# Antibody substitutions against holo-[acyl-carrier-protein] synthase

An arginine next to a glutamate marks one end of a largely helical site on bacterial holo-[acyl-carrier-protein] synthase. The site continues across hydrophobic side chains to a short loop, and the binder is an antibody Fv.

Target sequence: MIVGVGIDLTSIAHTRRLIERWGERFLQKTFTPAEIARLAGRRRAEEEFAALFAAKEAAMKALGQGLLGGVRFRDIEVKSDARRRPRIQLHGRARELAEQAGVTRIHVSLTHEGDYAGAQVVMEK

Starting design: VH: QVQLVQSGAEVKKPGASVKVSCKAFGYTFTEHKMHWVRQAPGQGLEWVGWIFPEDGDTRYAQKFQGRVTMTRDTSISTAYMELSRLRSDDTAVYYCARLRVALFFYLDSWGQGTMVTVSS VL: DIQMTQSPSSVSASVGDRVTIACQASQYINVFLNWYQQRPGKAPQLLIYAASTLYSGVPSRFSGSGSGTDFTLTINSLQPEDFATYYCQQSFSDTYTFGGGTKLEIK

A model of the two together, with the target as the first chain:
Amino acid sequence: MIVGVGIDLTSIAHTRRLIERWGERFLQKTFTPAEIARLAGRRRAEEEFAALFAAKEAAMKALGQGLLGGVRFRDIEVKSDARRRPRIQLHGRARELAEQAGVTRIHVSLTHEGDYAGAQVVMEK
Amino acid sequence: QVQLVQSGAEVKKPGASVKVSCKAFGYTFTEHKMHWVRQAPGQGLEWVGWIFPEDGDTRYAQKFQGRVTMTRDTSISTAYMELSRLRSDDTAVYYCARLRVALFFYLDSWGQGTMVTVSS
Amino acid sequence: DIQMTQSPSSVSASVGDRVTIACQASQYINVFLNWYQQRPGKAPQLLIYAASTLYSGVPSRFSGSGSGTDFTLTINSLQPEDFATYYCQQSFSDTYTFGGGTKLEIK
């Protein structure tokens, strides 16, 4: 049974300007160390970072906007499984909210086109 | 192509101040932080600080707090570093370097260096 | 400030040799580590950023590795133009500190 759905679009150019203005602090507050390290050396790393940002936003929407106190962007980690498919692992407050809602599976799909990256998240129990 | 052109060599006495300029060509000056790095003769590279030309924000290495001032003039795409109360151990080549930000942070373009000699 | 320690401080090697240079951070810096080459009398030039990514135009005999606190620059099959000083630099914090440098000299 679907418990929540979220979708988000994120501007790649806007994300780049945030990184340029706020620097290392923005990256470290928004992304996990593993997410950052995985994208080192990637050809279109900016597009991939924007997609991860969109996935975090989509996951927060799927959890429910009225219940998000204490949820950090880093609490929503985007990983790859053995078949290179994206998956989400929740930490901290985000994990607590998902457990309270009975969430047992989280699905994510990422895309990018032109200046935009997008993500859709489906949470089911 | 990016090019950074620095002002000429300076000779100063202890206690004086020096102001080094760095003129930027080939990119939008206001969109990239400008770093200053010095190198004493026979020594390694030492980070001094950066300025963000868009808003004038700065960060200085703790060692230089209170003695260094970085400024810019966006109308002529020029960054400045002023070091006051000079000592003999401030003798060094001073470089400006542009910070490139794509996702990671690195100094991809360097000026030719400005020799500052402090001698009594 | 994050301290960067390079070792060795100098290396003597011959053309064709493989050389490895180490860089250690005083605290965790993920992959925010850059390598620069400086020839005598010249400004530094970027070789590698993000620990392992070769900058445009850098020969493939250069490679970088590491994450966290321990990093390595490797030069395979040294060429005459590779005799220079090499610096690591962290870009994890906004205070961009350099290592002490490693001078690579001809044997």
């Amino acid at each position: 049974m679907i418990v929540g759905v979220g979708i988000d679009l994120t501007s790649i150019a806007h994300t780049r300007r945030l990184i340029e203005r706020w620097g290392e602090r923005f990256l470290q507050k928004t992304f996990t160390p593993a997410e950052i390290a995985r994208l080192a050396g990637r050809r279109r790393a900016e597009e991939e970072f924007a997609a991860l940002f969109a996935a975090k936003e989509a996951a927060m929407k799927a959890l429910g906007q009225g219940l998000l106190g204490g949820v950090r962007f880093r609490d929503i980690e985007v990983k790859s499984d053995a078949r290179r498919r994206p998956r989400i692992q929740l930490h901290g407050r985000a994990r607590e909210l998902a457990e309270q809602a009975g969430v047992t599976r989280i699905h994510v799909s990422l895309t990018h086109e032109g200046d935009y990256a997008g993500a859709q998240v489906v949470m089911e129990k | 192509q990016v090019q950074l052109v620095q002002s000429g060599a300076e000779v100063k006495k202890p206690g004086a101040s020096v102001k080094v300029s760095c003129k930027a060509f080939g990119y939008t000056f206001t969109e990239h932080k400008m770093h200053w790095v010095r190198q004493a003769p026979g020594q390694g590279l030492e980070w001094v600080g950066w300025i963000f030309p868009e808003d004038g924000d700065t960060r200085y290495a703790q060692k230089f707090q209170g003695r260094v001032t970085m400024t810019r003039d966006t109308s002529i795409s020029t960054a400045y570093m002023e070091l006051s109360r000079l000592r003999s151990d401030d003798t060094a080549v001073y470089y400006c370097a542009r910070l490139r930000v794509a996702l990671f942070f690195y100094l991809d373009s360097w000026g030719q260096g400005t020799m500052v000699t402090v001698s009594s | 400030d994050i301290q960067m320690t390079q070792s060795p401080s100098s290396v003597s090697a011959s053309v064709g040799d493989r050389v490895t240079i180490a860089c250690q951070a005083s605290q965790y810096i993920n992959v925010f580590l850059n390598w620069y080459q400086q020839r005598p009398g010249k400004a530094p030039q970027l070789l590698i950023y993000a620990a392992s990514t070769l900058y445009s135009g850098v020969p493939s005999r250069f490679s970088g590795s590491g994450s966290g606190t321990d990093f390595t620059l490797t030069i395979n099959s040294l060429q005459p133009e590779d005799f220079a000083t090499y610096y690591c630099q962290q870009s994890f914090s906004d205070t961009y500190t350099f290592g002490g440098g490693t001078k690579l000299e001809i044997k």

All structures and outcomes here are computed predictions, untested by experiment. Binder residues carry H: (heavy chain) or L: (light chain), and target residues have no prefix. Numbering is sequential along each chain.

## H:V101A/L:F92Y

What happens when a CDR-H3 valine shrinks and a CDR-L3 ring gains a hydroxyl?

Result: Predicted affinity increases, making this the best design so far. H:A101 gives up the valine's contact with I19 but still rests against E20. L:Y92 keeps its packing and backbone hydrogen bond with Q28 and adds a second hydrogen bond, plausibly a better match for that polar amide. Either substitution could supply the gain.

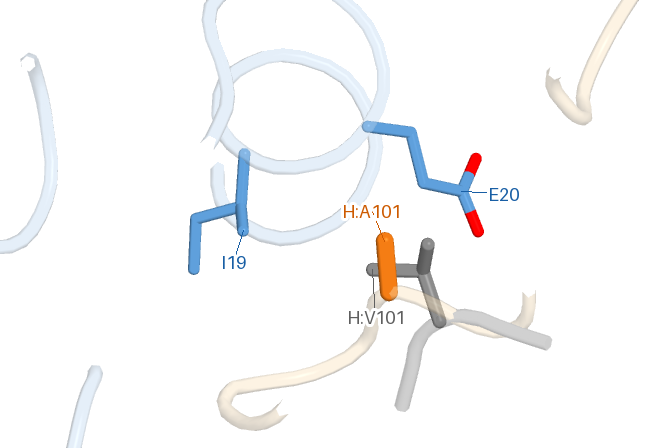
H:V101A beside I19 and E20, with the old side chain gray, the new one orange and target residues blue. Throughout, dashed lines are the polar contacts of just the one model drawn; the text counts only contacts that most of the models share.

## L:Y92I/L:Y96M

Can aliphatic side chains replace two CDR-L3 tyrosines?

Result: The design ranks far lower and is dropped. L:I92 loses both hydrogen bonds to Q28, and L:M96 loses the one to E24. Neither side chain offers these polar residues a hydroxyl, and L:D94 now sits near the like-charged E24.

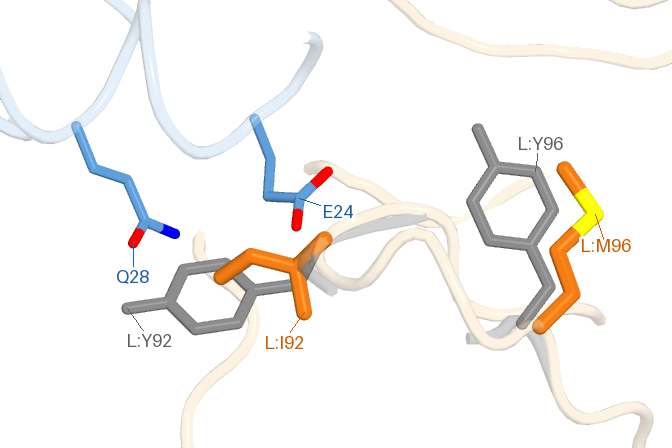
L:Y92I/L:Y96M with target E24 and Q28.

## H:D55G/L:F32S

What follows from trimming a CDR-H2 aspartate and a CDR-L1 phenylalanine?

Result: Predicted affinity is about the same, and neither substitution is kept. The H:D55 salt bridge to R21 disappears, as does L:F32's packing against L27 and I36. L:N30 gains contact with P33, but that hardly explains why the losses cost so little.

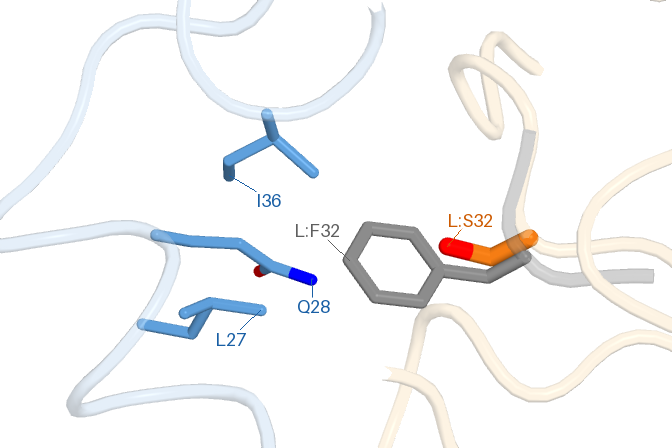
L:F32S with target L27, Q28 and I36.

## L:V31W/L:Y92N

How do tryptophan in CDR-L1 and asparagine in CDR-L3 fare?

Result: This is expected to be a much weaker binder and is set aside. It has no reliable modelled placement. Tryptophan may be too large where valine met A37, or asparagine may fail to cover Q28 as tyrosine did.

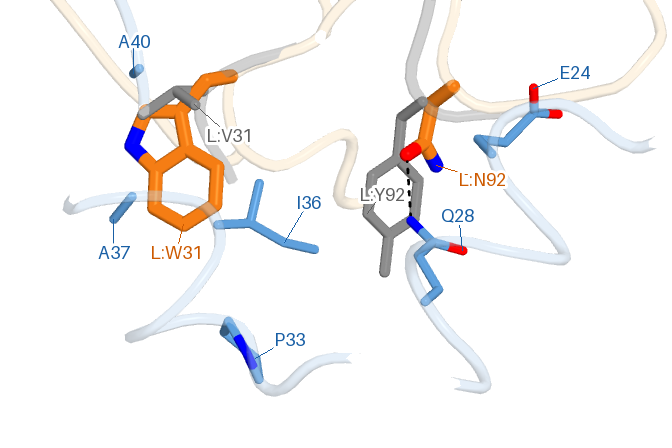
L:V31W/L:Y92N with target residues including Q28 and A37.

## H:K33H/H:F105S/L:D94W

What if serine enters CDR-H3, with histidine in CDR-H1 and tryptophan in CDR-L3?

Result: Predicted affinity decreases sharply, so nothing carries forward. The new contacts are uncertain. H:K33 and L:D94 only grazed the target, whereas H:F105 lay against I19, G23, E24 and L27, making the missing ring a plausible but unisolated cause.

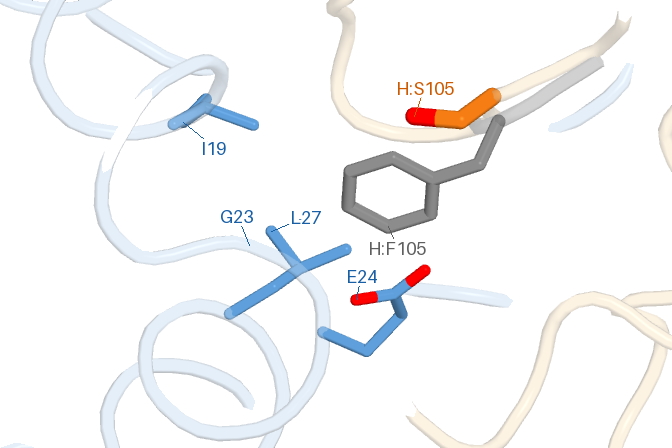
H:F105S laid onto the earlier design's pose, beside I19, G23, E24 and L27.

## H:D55W/H:D57N/H:R59Y

What does neutralizing three CDR-H2 charges do?

Result: The design ranks far lower and is discarded. Both aspartates lose their salt bridges to R21. H:W55 lies against R21 and W22, H:E54 gains a bridge to R21, and the like-charge pairing of H:R59 with R25 goes, but these apparently do not compensate.

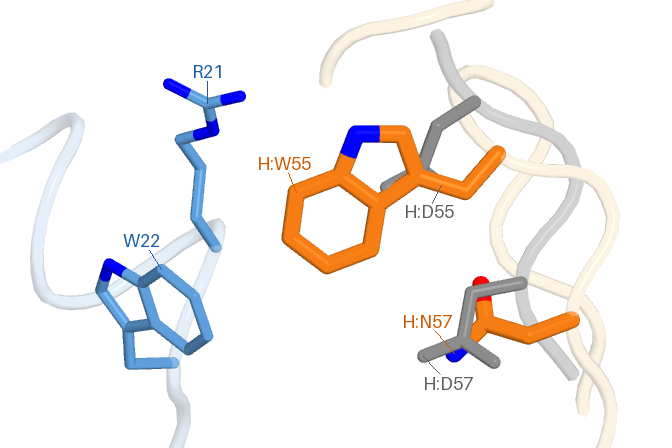
H:D55W/H:D57N with target R21 and W22.

## H:F52K/H:A101R

How does the site respond to positive charges in CDR-H2 and CDR-H3?

Result: A much weaker binder is predicted, and the pair is dropped. H:K52 loses the ring's packing against R21. H:R101 hydrogen-bonds to the E20 backbone without forming a salt bridge. The H:D55 bridge to R21 and H:F105 contact with I19 also vanish, suggesting that the long side chains disturb their neighbors.

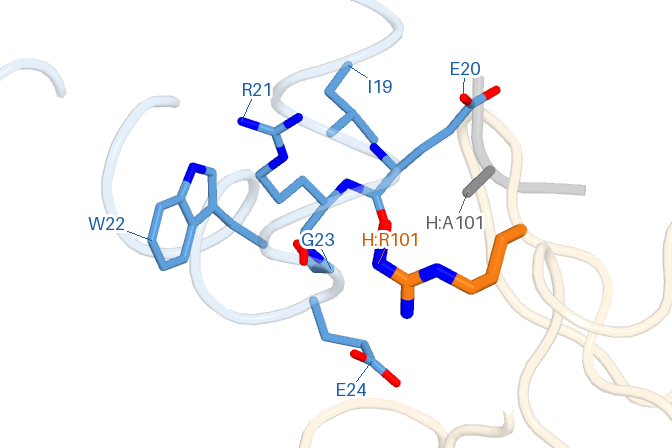
H:A101R with the target stretch from I19 to E24.

## H:E31N/H:F105Y

What comes of an amide in CDR-H1 and an added hydroxyl in CDR-H3?

Result: Predicted affinity decreases greatly, and neither is retained. The complex cannot be modelled with confidence. H:E31 only brushed E20, so one possibility is that the hydroxyl fits poorly where H:F105 met I19 and L27.

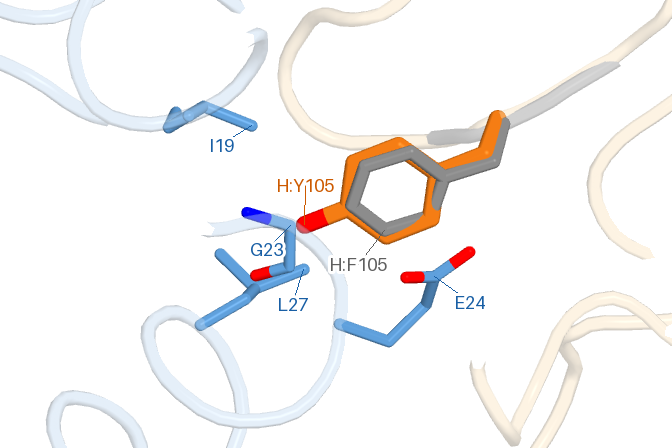
H:F105Y laid onto the earlier design's pose, near I19, G23, E24 and L27.

## H:H32V/H:A101H

What if CDR-H1 loses a histidine and CDR-H3 gains one?

Result: The design ranks lower and is not kept. H:V32 skims E20, as histidine did. H:H101 adds a hydrogen bond to E20, but neighboring H:A102 loses contact with E46, so the ring's bulk may outweigh its bond.

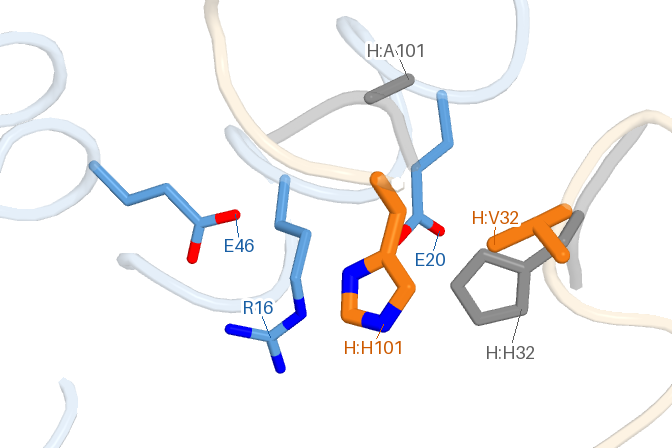
H:H32V/H:A101H with target R16, E20 and E46.

## H:F52V/L:V31L

Can one hydrophobic residue shrink in CDR-H2 while another grows in CDR-L1?

Result: Much weaker binding is expected, so both are discarded. H:F52 lay against R21 and L:V31 against A37. Both spots may be sensitive to shape, but the new arrangement is too uncertain to tell.

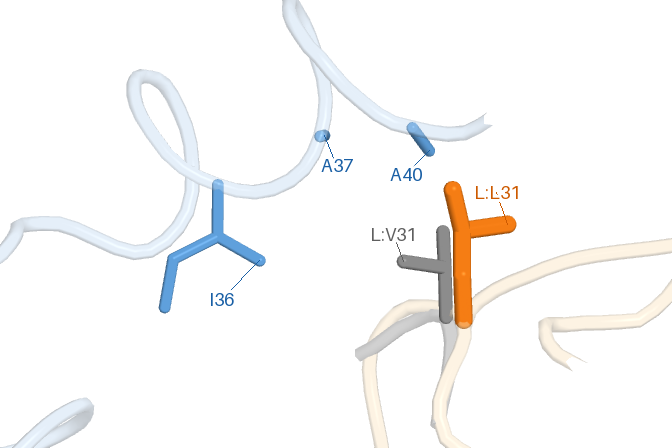
L:V31L with target I36, A37 and A40.

## H:A101S/H:L103G/L:A51V

What do serine and glycine in CDR-H3 do alongside valine in CDR-L2?

Result: Predicted affinity increases greatly, and this becomes the best design so far. H:S101 keeps its packing against E20 and adds a hydrogen bond. H:G103 trades leucine's contacts with L27, L39, A45 and F49 for a backbone-to-backbone hydrogen bond with G41, perhaps because glycine lets the loops approach.

H:H32 also gains a hydrogen bond to E20, and H:K33 one to the R21 backbone despite their like charges. L:V51 makes no lasting contact, and the three contributions cannot be separated.

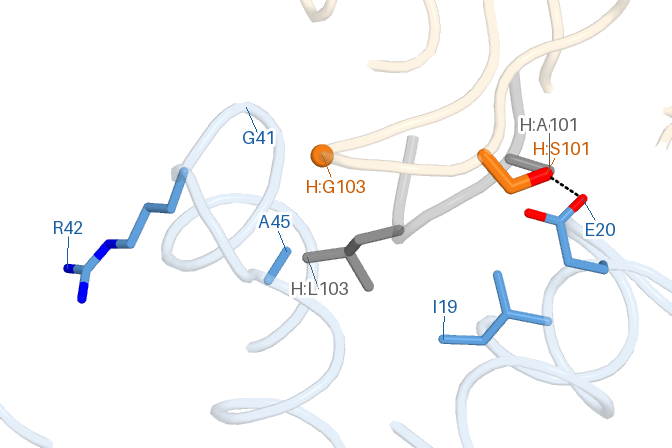
H:A101S/H:L103G near E20, G41 and A45, with the old binder laid onto the new pose.

## H:H32K/H:F105E/L:S93H

How do lysine in CDR-H1, glutamate in CDR-H3 and histidine in CDR-L3 combine?

Result: The rank is essentially unchanged, and the best design so far stands. H:E105 keeps only I19 among the ring's packing partners and brings negative charge near E24. H:K32 replaces a hydrogen bond to E20 with a salt bridge, and L:H93 gains a backbone hydrogen bond with E24, possibly offsetting that cost.

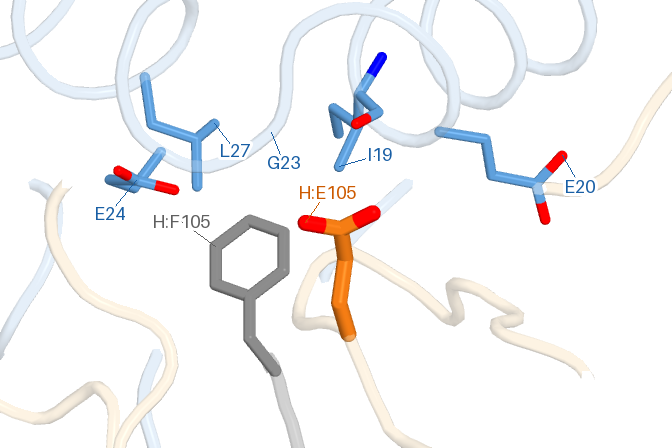
H:F105E with target residues including I19, E24 and L27.

## H:S101G/H:G103P/L:N30L

What happens with glycine and proline in CDR-H3, plus leucine in CDR-L1?

Result: This is expected to be a weaker binder and is dropped. H:G101 holds E20 only through a backbone hydrogen bond. H:P103 exchanges the G41 bond for contact with A45 and F49, while L:L30 exchanges a bond to the P33 backbone for packing against P33 and I36. The added packing seems not to repay the lost bonds.

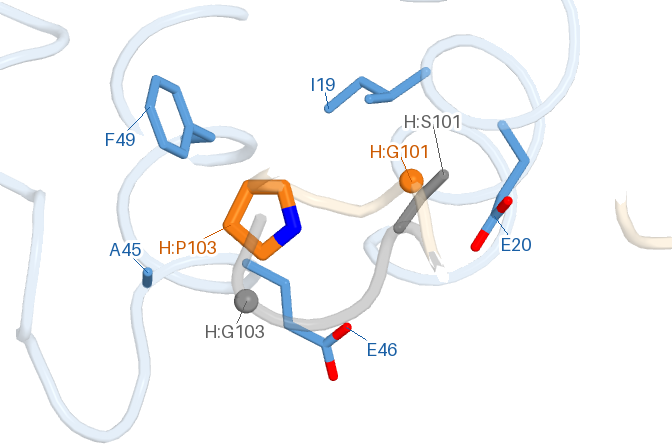
H:S101G/H:G103P near E20, A45 and F49, with the old binder laid onto the new pose.

## L:Y49R/L:T53I

What is the effect of a framework arginine and a CDR-L2 isoleucine?

Result: Predicted affinity holds roughly level, and neither is adopted. L:R49 keeps tyrosine's contact with G41 and adds a hydrogen bond to its backbone, while L:I53 largely loses threonine's contact there. The effects may cancel.

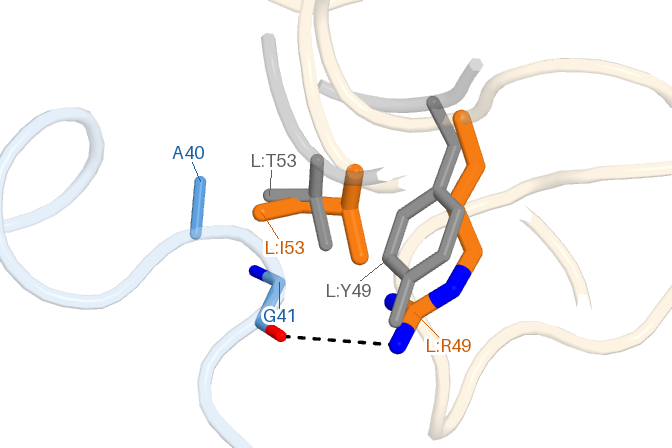
L:Y49R/L:T53I with target A40 and G41.

## H:E31R/H:S101K/H:G103F

How does arginine in CDR-H1 fare with lysine and phenylalanine in CDR-H3?

Result: The design ranks far lower and is set aside. H:F103 reaches T15, I19, E46 and F49 but forfeits the G41 bond. H:K101 touches E20 without serine's hydrogen bond, H:H32 and H:K33 lose theirs, and H:R31 approaches the positive R17. Hydrophobic contact again appears a poor trade.

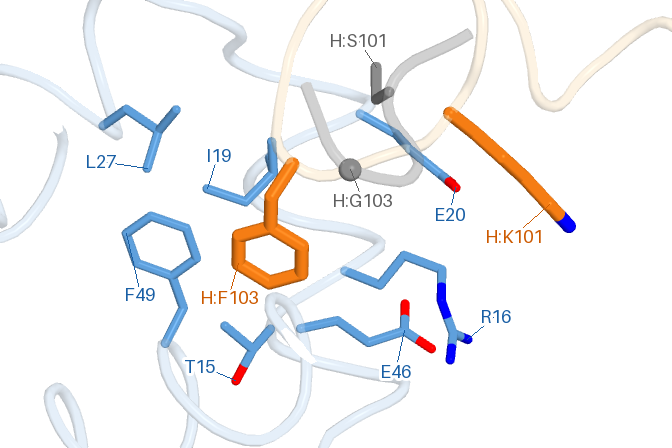
H:S101K/H:G103F near I19, E20, E46 and F49, with the old binder laid onto the new pose.

## H:G103D/L:A50S

What if CDR-H3 takes an aspartate and CDR-L2 a serine?

Result: Predicted affinity decreases steeply, and the pair is discarded. H:D103 preserves the G41 backbone bond, so that bond alone is insufficient. L:S50 loosens alanine's contact with A40, H:H32 and H:S101 lose their bonds to E20, and H:E31 nears that like charge, suggesting a shifted fit.

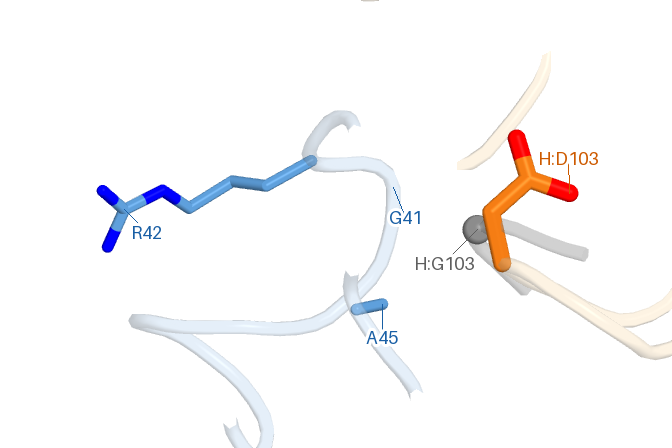
H:G103D with target G41, R42 and A45.

## H:D55S/H:S101E/H:F105R

What follows from serine in CDR-H2 and two opposite charges in CDR-H3?

Result: A far weaker binder is expected, and nothing is kept. No dependable placement emerges. The substitutions remove an R21 salt-bridge partner, may set an acid against E20, and replace the ring beside I19 and L27; any could contribute.

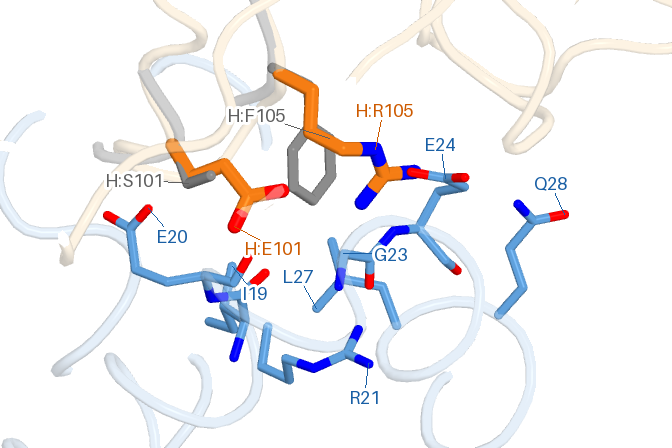
H:S101E/H:F105R laid onto the earlier design's pose, near I19, E20, E24 and L27.

## What the predictions favor

The best design overall is the start plus H:V101S/H:L103G/L:A51V/L:F92Y. It ranks far higher than the start, and its interface is confidently predicted.

Final design: VH: QVQLVQSGAEVKKPGASVKVSCKAFGYTFTEHKMHWVRQAPGQGLEWVGWIFPEDGDTRYAQKFQGRVTMTRDTSISTAYMELSRLRSDDTAVYYCARLRSAGFFYLDSWGQGTMVTVSS VL: DIQMTQSPSSVSASVGDRVTIACQASQYINVFLNWYQQRPGKAPQLLIYAVSTLYSGVPSRFSGSGSGTDFTLTINSLQPEDFATYYCQQSYSDTYTFGGGTKLEIK

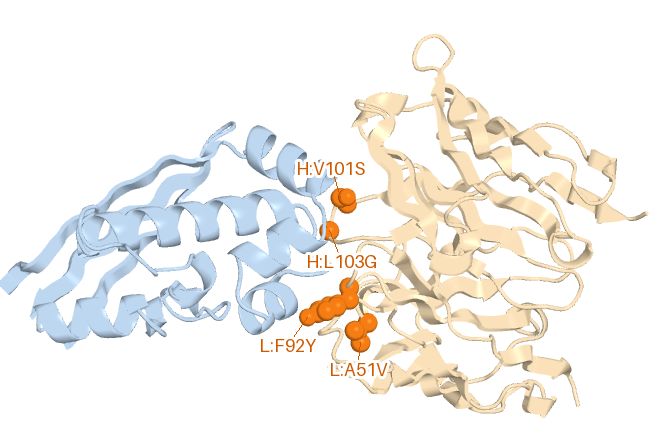
The final complex, with the target pale blue, the binder pale orange and side chains that differ from the start as orange spheres.

Because substitutions come in groups, preferences at single positions are inferences. In CDR-H3, the predictions favor a small hydrogen-bond donor, H:S101, against E20, and H:G103 against the G41 backbone. They favor H:F105 over I19 and L27, although glutamate is tolerated there in one combination.

Around R21, they favor the H:F52 ring and acidic partners such as H:D55 and H:D57, though H:D55 can be spared in one design. In the light chain, they favor aromatic, hydrogen-bonding L:Y92 at Q28 and compact L:V31 at A37.

The changes to avoid are bulky or charged residues in place of H:S101 or H:G103, removal of both those CDR-H2 aspartates together, and hydrophobic contact gained at the expense of hydrogen bonds to E20, Q28 and G41.